The target here was an acyl carrier protein from Lachnospiraceae, a small helical protein of the kind that carries growing acyl chains during fatty acid synthesis. The binder was a nanobody, a single antibody domain that usually meets its target through three loops, CDR1, CDR2 and CDR3. Every structure and every effect on binding described below was computed from models, and none has been tested at the bench.

Target sequence: MLDEFKKLMKEQYDIDNIELSSNFKTDFDLSSFDFIELICLVEERYGIEMDEDDYKSLNTVEDMITYIQEKIV

Starting nanobody: QVQLQESGGGLVQAGGSLRLSCAASGRTDDDYLFGWFRQAPGKEREFVAAIRFTRSTTKYVDSVKGRFTISRDNSKNTVYLEMNSLKPEDTAVYYCGARKLPLGGRPRPERDDYWGQGTQVTVSS

Structure prediction before any mutation:
């Protein structure tokens, strides 16, 4: 899971130094448009659907990975 | 190669409603992510709502959920923002933005964000 997510981030945003503790807002230079795009890419890659209640709480890479794992049966 | 034109802004009293339109022209058949953003004087541009043009997937900022609805009309290549229960803090220039989603595991395409010129929304008390 983490390796797949790292590949996505490298391919789409050219971001390399990704740790579970990395914060999307403070550790990456993503605009709000970039973040919403990232949400859409995650939905497409993992076949899940996210709404505002989901993604407003996803602050770190670990938050995102944990959320994805919980949604994939 | 997308051109965007907003319309529907204006002056409205608090509690009122407005419907913004974003007419898209050019190559809009692809899977684009369309968004509404707003910028109040002296503030940074803020995300409001987004929709995928080829799907019904919608996204909202927390402060507008339940009051604003984003929608699309594929036959007119138009994205709408229906704004209800308007508040003075919703006062801003509203911009329509678009970008093509890099689907199918392909390398990132050139990041061309397309923007309209904006439409003023003013909510008086």
């Amino acid at each position: 899971m983490l390796d797949e997510f790292k590949k996505l981030m490298k391919e789409q945003y050219d971001i390399d130094n990704i740790e579970l503790s990395s914060n999307f807002k403070t550790d990456f230079d993503l605009s709000s448009f970039d973040f919403i795009e990232l949400i859409c890419l995650v939905e497409e890659r993992y076949g899940i659907e996210m709404d505002e209640d989901d993604y407003k709480s996803l602050n770190t890479v670990e938050d995102m990975i944990t959320y994805i794992q919980e949604k994939i049966v | 190669q997308v051109q965007l034109q907003e319309s529907g802004g204006g002056l409205v009293q608090a509690g009122g409603s407005l419907r913004l339109s974003c007419a898209a022209s050019g190559r809009t058949d692809d899977d684009y992510l369309f968004g509404w953003f707003r910028q109040a004087p002296g503030k940074e541009r803020e995300f409001v709502a987004a929709i995928r043009f080829t799907r019904s997937t919608t996204k909202y900022v927390d402060s507008v959920k339940g009051r604003f609805t984003i929608s699309r009309d594929n036959s007119k290549n138009t994205v709408y923002l229906e704004m209800n229960s308007l508040k003075p803090e919703d006062t801003a220039v509203y911009y329509c933005g678009a970008r093509k989603l890099p689907l199918g595991g392909r390398p990132r395409p050139e990041r061309d964000d397309y923007w309209g010129q904006g439409t003023q929304v003013t909510v008086s008390s």

Both chains were numbered sequentially from the first residue shown. In the starting model, the nanobody sat on an acidic, helical face of the target with a greasy seam running through it. Leu33 (CDR1) packed against the target's Phe33, Ile36, Glu37 and Cys40. From CDR2, Arg52 and Arg55 both paired with the target's Glu44, while Lys59 reached Glu43, the backbone of Met50, and the side chains of Ile36, Ile39 and Tyr55. In CDR3, Arg99 and Arg111 paired with the target's Asp34 and Glu37, Arg108 paired with Glu37, and Leu101, Pro102 and Leu103 lay along Glu37, Gln12, Leu41 and Glu44. This was the first incumbent, the design each new trial had to beat.

The first trial combined p.Arg55Thr + p.Lys59Arg + p.Asp113Asn. In the presence of these swaps, predicted binding to the target appeared greatly diminished, and the incumbent stayed. Arg55 had paired with the target's Glu44, Lys59 with Glu43, and Asp113 had packed on Phe33. The new complex was not modelled with enough confidence to read its contacts. Uncharged Thr55 could not have replaced the pairing with Glu44, which may have contributed; Arg59 kept its positive charge, so charge alone does not explain that swap.

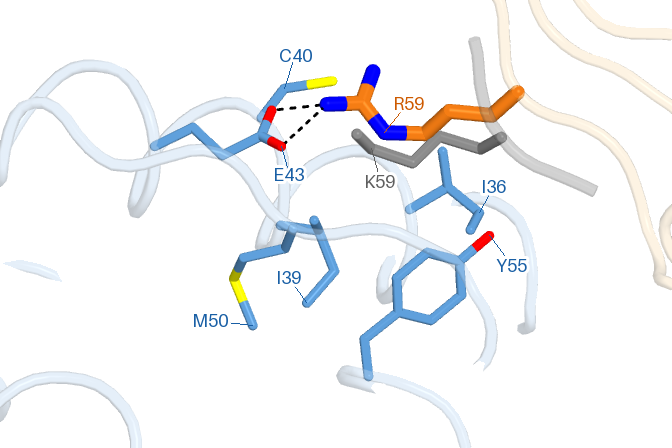
Close-up of p.Lys59Arg, old side chain in gray and new one in orange, with the target's Ile36, Ile39, Cys40, Glu43, Met50 and Tyr55 in blue. These views use one predicted model apiece and draw its polar contacts as dashes; the discussion ignores those that don't recur across predictions.

The next trial changed CDR3 alone, with p.Arg99Ile + p.Leu101Ser + p.Leu103Ser + p.Arg111Lys. Once these were made, the predicted interaction with the target was undermined, and the incumbent was kept. Ile99 still packed on the target's Phe33 and Glu37 but lost the salt bridges to Asp34 and Glu37. The two serines made only slight contact, Lys111 made none that lasted, and the binder shifted on the surface. A likely reason is that isoleucine carries no charge to offer an acidic patch.

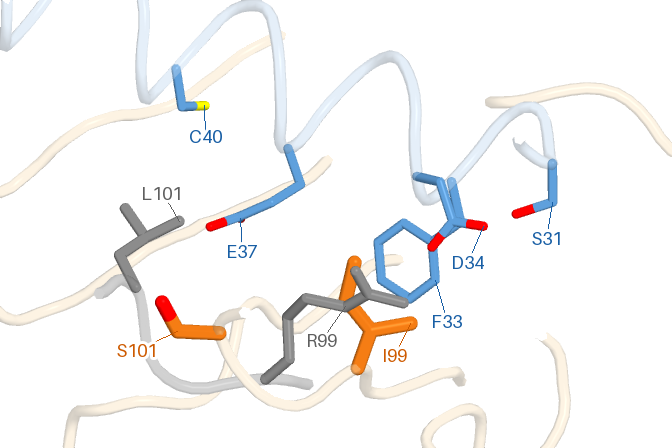
Close-up of p.Arg99Ile and p.Leu101Ser near the target's Ser31, Phe33, Asp34, Glu37 and Cys40.

Change: p.Leu101Met + p.Pro102Tyr + p.Pro107Arg, all in CDR3. Predicted effect on the binder's hold on the target: tighter. All three swaps were carried forward in a new incumbent. Met101 moved from the target's Glu37 to Cys40 and Leu41. Tyr102 gave up proline's packing on Gln12 and Leu41, but its backbone hydrogen-bonded to Gln12. Arg107, where proline had made no steady contact, formed a salt bridge with Asp14 despite lying near the like-charged Lys10. That new charge pair may have helped, though the trial cannot separate the three.

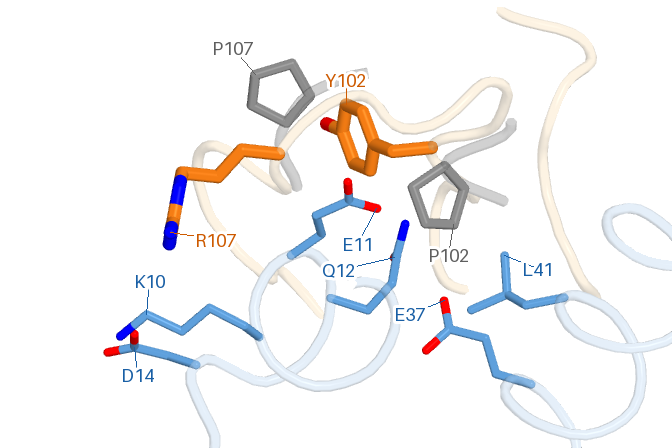
Close-up of p.Pro102Tyr and p.Pro107Arg beside the target's Lys10, Glu11, Gln12, Asp14, Glu37 and Leu41.

A trial of larger rings followed: p.Lys59Trp + p.Met101Phe + p.Tyr102His. With them, the binder was predicted to bind the target far less avidly, so the incumbent stood. Trp59 still packed on the target's Ile36, Cys40 and Tyr55, but the salt bridge to Glu43 and the hydrogen bond to Met50's backbone were gone. Phe101 touched more of the target than Met101 had, whereas His102 lost the backbone bond to Gln12. The loss probably owed something to tryptophan having no charge to pair with Glu43.

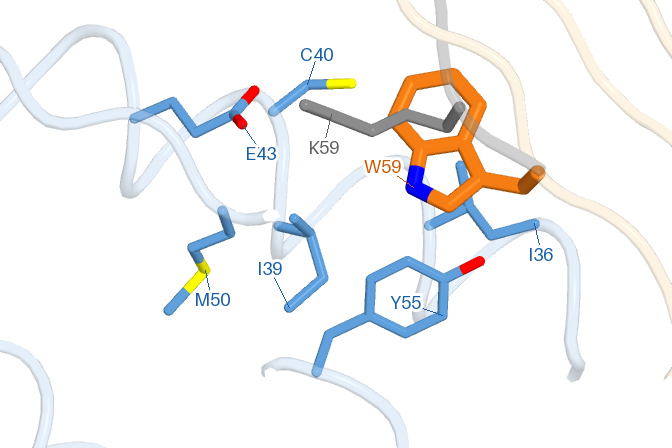
Close-up of p.Lys59Trp with the target's Ile36, Ile39, Cys40, Glu43, Met50 and Tyr55.

The following trial carried p.Leu33Ile in CDR1 and p.Arg99Ser + p.Arg106Leu + p.Arg108Tyr in CDR3. Its predicted interaction with the target was far weaker than that of the incumbent, which remained in place. Before the swaps, Arg99 had paired with the target's Asp34 and Glu37. Arg108 had paired with Glu37 and hydrogen-bonded to Gln12, while Arg106 had only grazed Glu11 and Gln12. The new arrangement was too uncertain to interpret, but removing three positive charges from beside an acidic surface plausibly hurt.

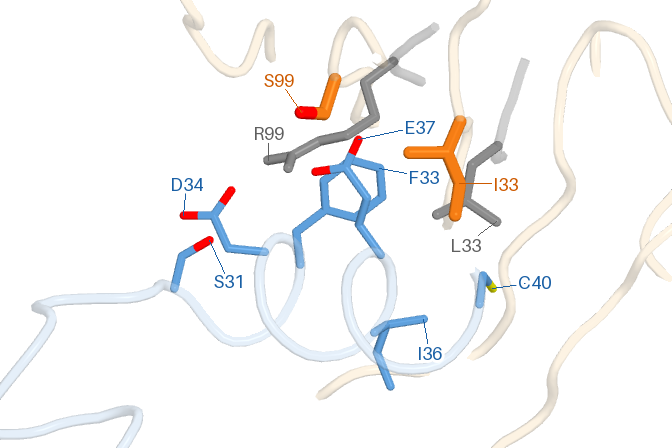
Close-up of p.Arg99Ser and p.Leu33Ile facing the target's Ser31, Phe33, Asp34, Ile36, Glu37 and Cys40.

Next came p.Thr28Ile + p.Arg52Ile + p.Phe53Trp + p.Leu103Phe, spread over all three loops. In their presence, predicted binding to the target appeared enhanced, and all four swaps joined the incumbent. Ile52 kept its packing on the target's Cys40 but gave up the salt bridge to Glu44, which Arg55 still held. Phe103 now covered Leu41 as well as Glu44, and its larger greasy surface may have contributed. Residues 28 and 53 made no steady contact before or after, so their part is unclear.

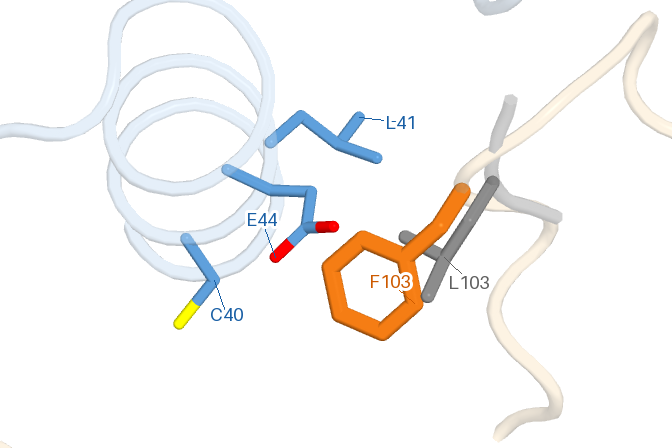
Close-up of p.Leu103Phe against the target's Cys40, Leu41 and Glu44.

The trial after that joined p.Ile52Tyr + p.Met101Glu + p.Arg107Asn + p.Arg111Lys. Once they were made, the predicted interaction was badly undermined, and the incumbent was retained. Tyr52 still packed on the target's Cys40, and Lys111 exchanged a salt bridge with Glu37 for one with Asp34. Glu101, however, only brushed Gln12, Glu37 and Leu41, where Met101 had packed on Glu37, Cys40 and Leu41. Asn107 lost Arg107's contacts with Glu11 and Gln12, and the binder shifted. A negative charge placed near Glu37 was probably unwelcome.

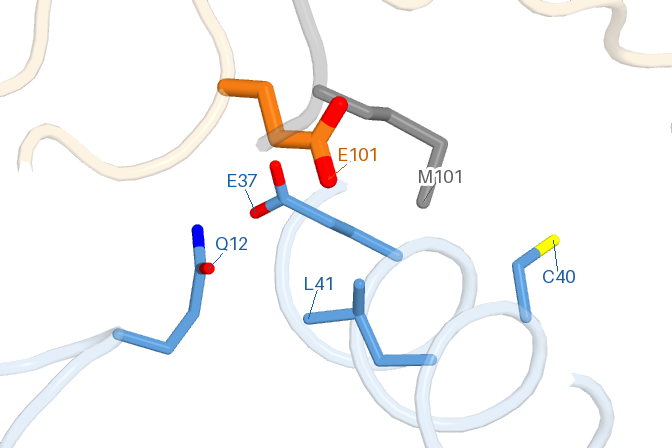
Close-up of p.Met101Glu among the target's Gln12, Glu37, Cys40 and Leu41.

Change: p.Ala50Tyr + p.Thr57Val in CDR2, with p.Phe103Ala + p.Arg106Val in CDR3. Predicted effect on the binder's hold on the target: much looser. The incumbent was unchanged. Tyr50 gained packing on the target's Ile36 and Cys40, but Lys59 lost its own packing there and on Tyr55. Ala103 no longer reached Leu41 or Glu44, and Val106 merely grazed Glu11. Alanine was perhaps too small to fill the space left by phenylalanine.

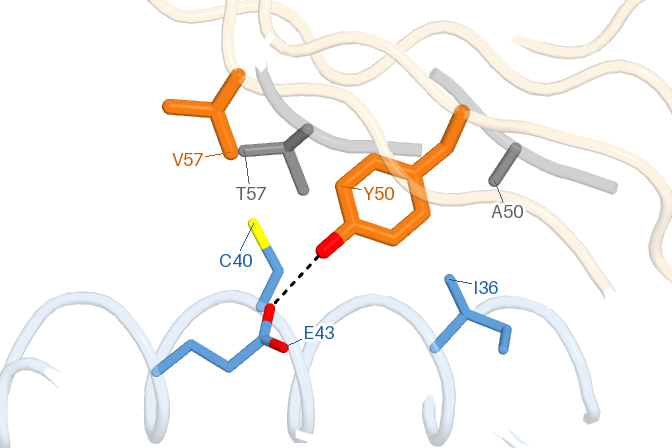
Close-up of p.Ala50Tyr and p.Thr57Val near the target's Ile36, Cys40 and Glu43.

Another trial paired p.Arg55Lys in CDR2 with p.Ala98Gly + p.Arg99Pro in CDR3. With these swaps, the binder was expected to bind the target far less avidly, and none was kept. Lys55 preserved the salt bridge to the target's Glu44, and Gly98 touched Phe33 as lightly as Ala98 had. Pro99 still packed on Phe33 but lost the salt bridges to Asp34 and Glu37, and the binder moved. Proline's lack of charge is a plausible part of the reason.

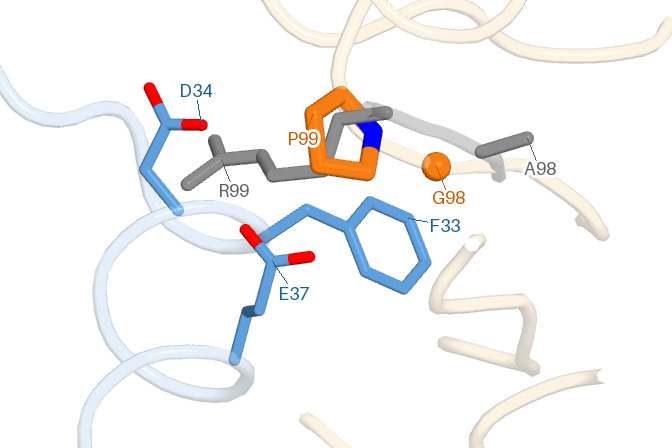
Close-up of p.Arg99Pro and p.Ala98Gly, the old binder laid onto the new pose, with the target's Phe33, Asp34 and Glu37.

Aromatic residues featured again in p.Leu33Phe + p.Arg55Ser + p.Ala98Tyr + p.Arg111Trp. Carrying them, the binder formed a predicted interaction far weaker than the incumbent's, and the incumbent held. The binder's new Phe33 packed on the target's Ile36, Glu37 and Cys40 but no longer on the target's own Phe33. Ser55 replaced a salt bridge to Glu44 with a hydrogen bond, Tyr98 found no steady partner, and Trp111 lost the salt bridge to Glu37. Two lost positive charges probably mattered on this acidic face.

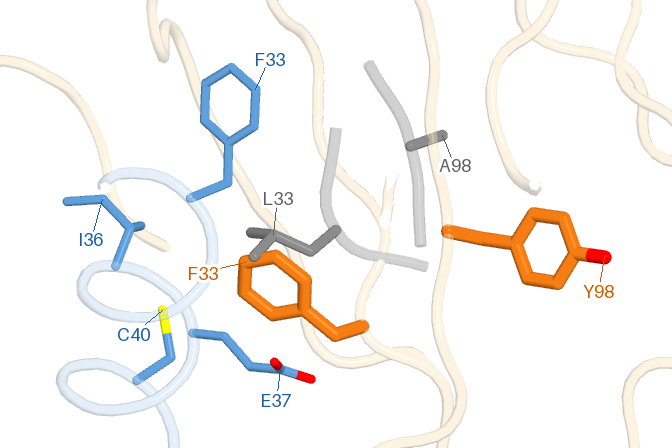
Close-up of p.Leu33Phe and p.Ala98Tyr around the target's Phe33, Ile36, Glu37 and Cys40.

The next trial stayed within three neighbors at the tip of CDR3: p.Met101Ile + p.Tyr102Asn + p.Phe103Leu. In their presence, predicted binding appeared diminished, and the incumbent stayed. Ile101 lost the target's Cys40 but kept Glu37 and Leu41. Asn102 lost the backbone hydrogen bond to Gln12, and Leu103 held Glu44 but not Leu41. Leucine's smaller surface may explain that last loss.

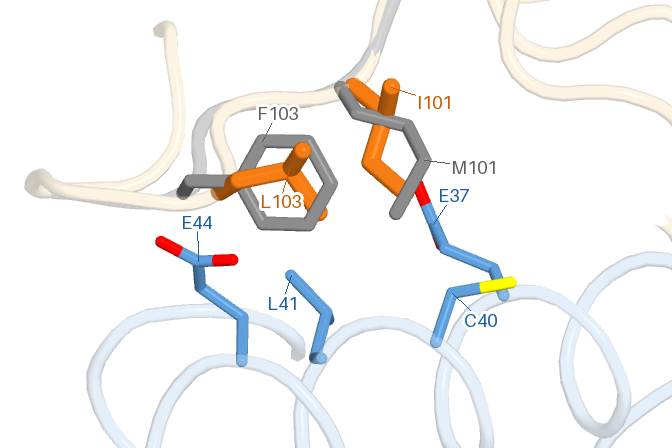
Close-up of p.Met101Ile and p.Phe103Leu over the target's Glu37, Cys40, Leu41 and Glu44.

Then p.Gly35Val + p.Phe103Arg + p.Asp113Lys were tried together. Once they were made, the predicted interaction was severely undermined, and the incumbent was kept. Yet the swapped residues gained contacts: Val35 packed on the target's Phe33, Arg103 paired with Glu44, and Lys113 paired with Asp34 and bonded to Ser31. Elsewhere, Leu33 lost Phe33, and Lys59 lost Ile36 and Cys40. Arg103 also gave up Leu41, perhaps because a charged side chain suits a greasy neighbor less well.

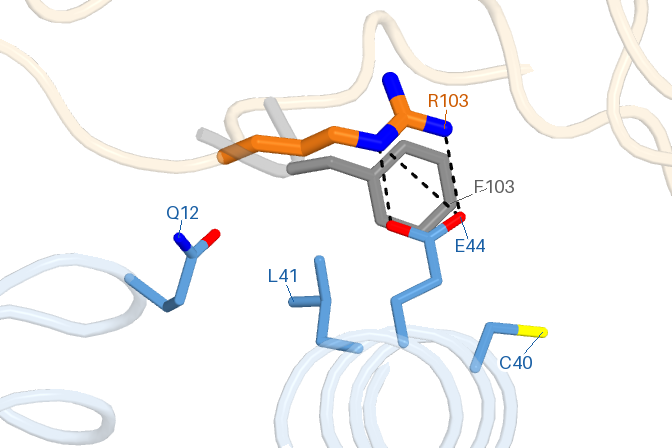
Close-up of p.Phe103Arg with the target's Gln12, Cys40, Leu41 and Glu44.

Change: p.Thr57Asn + p.Gly97Ser + p.Tyr102Phe + p.Arg107Tyr. Predicted effect on the binder's hold on the target: looser. The incumbent stood. Phe102 kept the backbone hydrogen bond to the target's Gln12, and Ser97 gained packing on Phe33. Tyr107 kept its backbone bond to Glu11 and packed on Glu11 and Asp14, but lost Arg107's contacts with Gln12. Losing arginine's positive charge beside acidic residues may have counted against it.

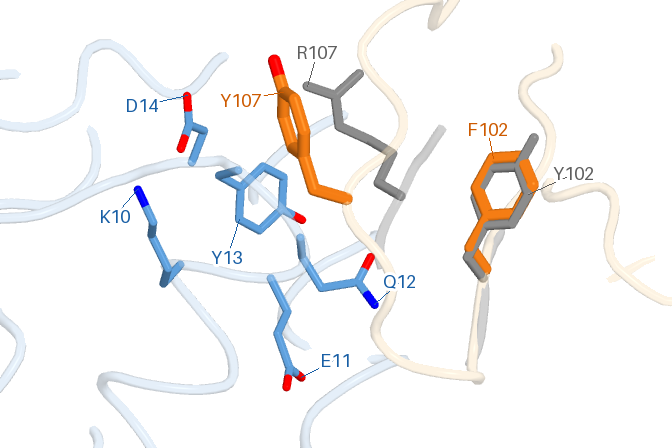
Close-up of p.Arg107Tyr and p.Tyr102Phe by the target's Lys10, Glu11, Gln12, Tyr13 and Asp14.

The following set was p.Lys59Leu + p.Ala98Ser + p.Tyr102Leu + p.Phe103Gly. With it, the binder was predicted to bind the target far less avidly, and the incumbent remained. Leu59 still packed on the target's Ile36 and Tyr55, but lost the salt bridge to Glu43 and the bond to Met50's backbone. Leu102 lost the backbone bond to Gln12, and Gly103 hardly met Glu44. Leucine's missing charge and glycine's missing side chain both fit the result.

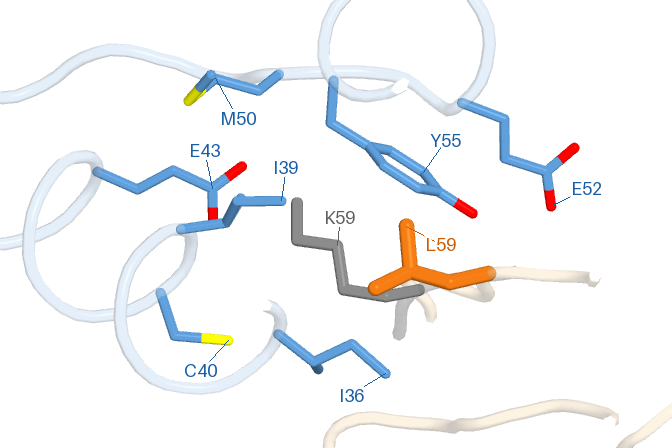
Close-up of p.Lys59Leu with the target's Ile36, Ile39, Cys40, Glu43, Met50, Glu52 and Tyr55.

A related trial used p.Lys59Ile + p.Gly97Trp + p.Phe103Ile. Its predicted interaction with the target was far weaker than the incumbent's, so nothing was carried forward. Ile59 packed on the target's Ile39, Cys40, Glu43 and Tyr55, but again without the salt bridge or the bond to Met50. Trp97 made no steady contact, and Ile103 kept Glu44 while losing Leu41. Greasy contact at position 59 apparently did not make up for the lost charge.

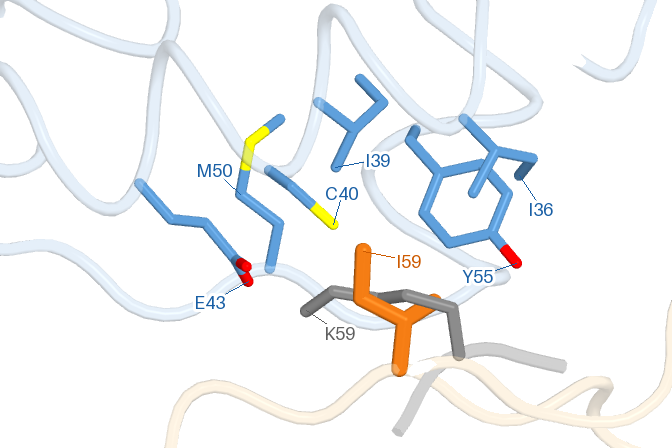
Close-up of p.Lys59Ile among the target's Ile36, Ile39, Cys40, Glu43, Met50 and Tyr55.

Charge was altered at several points by p.Ala50Glu + p.Ala98Leu + p.Arg107Lys + p.Arg111Glu. In their presence, predicted binding appeared greatly diminished, and the incumbent stayed. Lys107 kept its backbone bond to the target's Glu11 and its packing on Gln12, and gained a salt bridge to Glu37. Glu111 lost its predecessor's salt bridge to Glu37 and made no steady contact. Repulsion between Glu111 and this acidic patch is a reasonable suspicion.

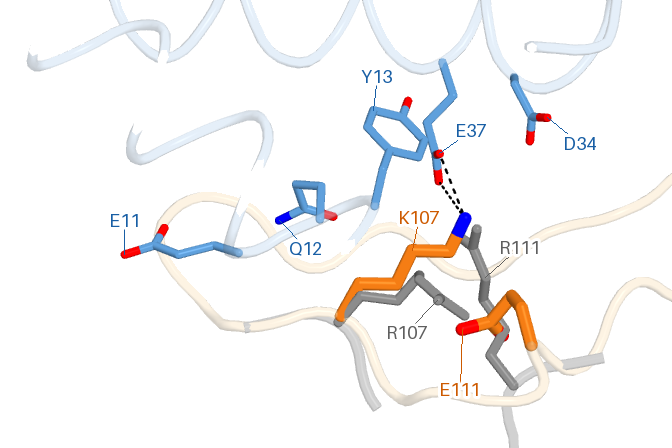
Close-up of p.Arg107Lys and p.Arg111Glu near the target's Glu11, Gln12, Tyr13, Asp34 and Glu37.

Next were p.Lys59Glu + p.Gly97Lys + p.Arg107Asp. Once they were made, the predicted interaction was profoundly undermined, and the incumbent held. Glu59 paired with the target's Lys56 but lay near the like-charged Glu52, having lost Glu43 and Met50. Lys97 gained packing on Phe33, Asp107 lost all steady contact, and the binder shifted, breaking Arg55's salt bridge to Glu44. Two new negative charges were probably ill suited to so acidic a surface.

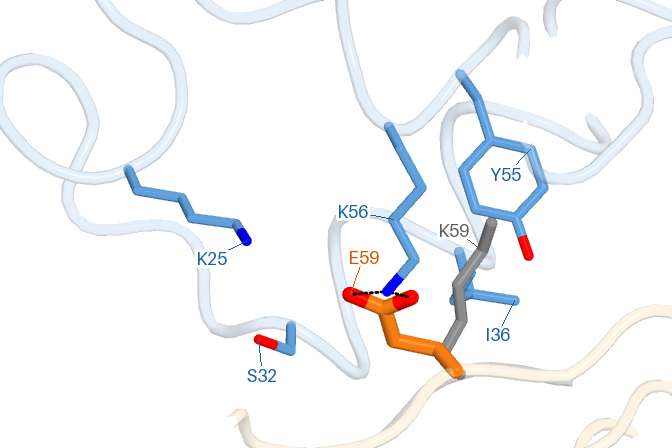
Close-up of p.Lys59Glu, the old binder laid onto the new pose, with the target's Lys25, Ser32, Ile36, Tyr55 and Lys56.

The last trial made p.Lys100Glu + p.Gly105Arg + p.Glu110Asp, all in CDR3. Carrying them, the binder formed a predicted interaction stronger than the incumbent's, and all three were adopted. Residue 100 grazed the target's Glu37 before and after, residue 105 kept its backbone bond to Gln12, and residue 110 made no steady contact in either form. The contacts do not explain this gain.

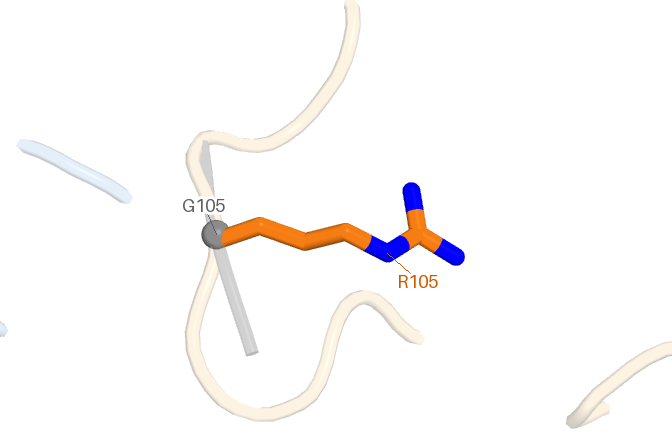
Close-up of p.Gly105Arg, with no target residue close enough to be drawn.

That last incumbent was the best design overall, predicted to bind far better than the starting nanobody.

Final design: QVQLQESGGGLVQAGGSLRLSCAASGRIDDDYLFGWFRQAPGKEREFVAAIIWTRSTTKYVDSVKGRFTISRDNSKNTVYLEMNSLKPEDTAVYYCGAREMYFGRRRRPDRDDYWGQGTQVTVSS

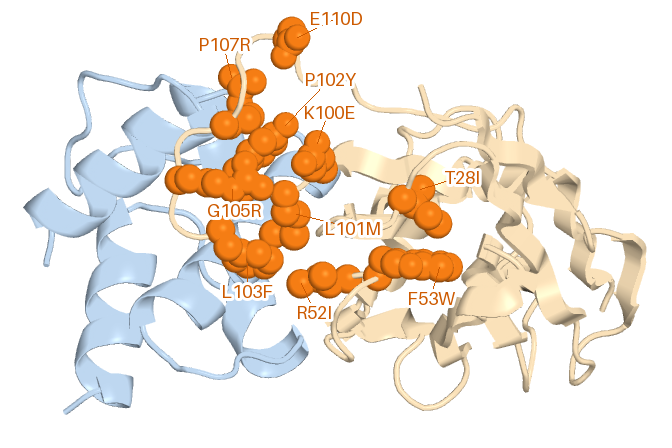
The whole final complex, target in pale blue and binder in pale orange, with the side chains that differ from the start shown as orange spheres.

The predictions favor a binder that brings positive charge to this target's acidic helices and greasy side chains to the seam between them. Lys59 was the clearest anchor, touching Ile36, Cys40 and Tyr55 while also holding Glu43 and Met50's backbone. Arginine, tryptophan, leucine, isoleucine and glutamate there all came in weaker sets, though never alone. Arginine was likewise favored at 99 and 111, facing Asp34 and Glu37, and at 55, facing Glu44. Lysine at 55 or 111 kept a salt bridge in some models, yet those sets also fell short.

Near Cys40, Leu41 and Glu44, Met101 and Phe103 were the preferred greasy pair; small, charged or branched replacements all came in weaker sets. Position 102 needed its backbone bond to Gln12, but Phe102 kept that bond in a weaker set, so the bond alone was not enough. Arg107 served best beside Glu11 and Gln12. The main thing to avoid was negative charge at 59, 101, 107 or 111. Glu100 sat in an improved set, but it only grazed the target. Because swaps were always made in groups, these remain leanings to test one residue at a time.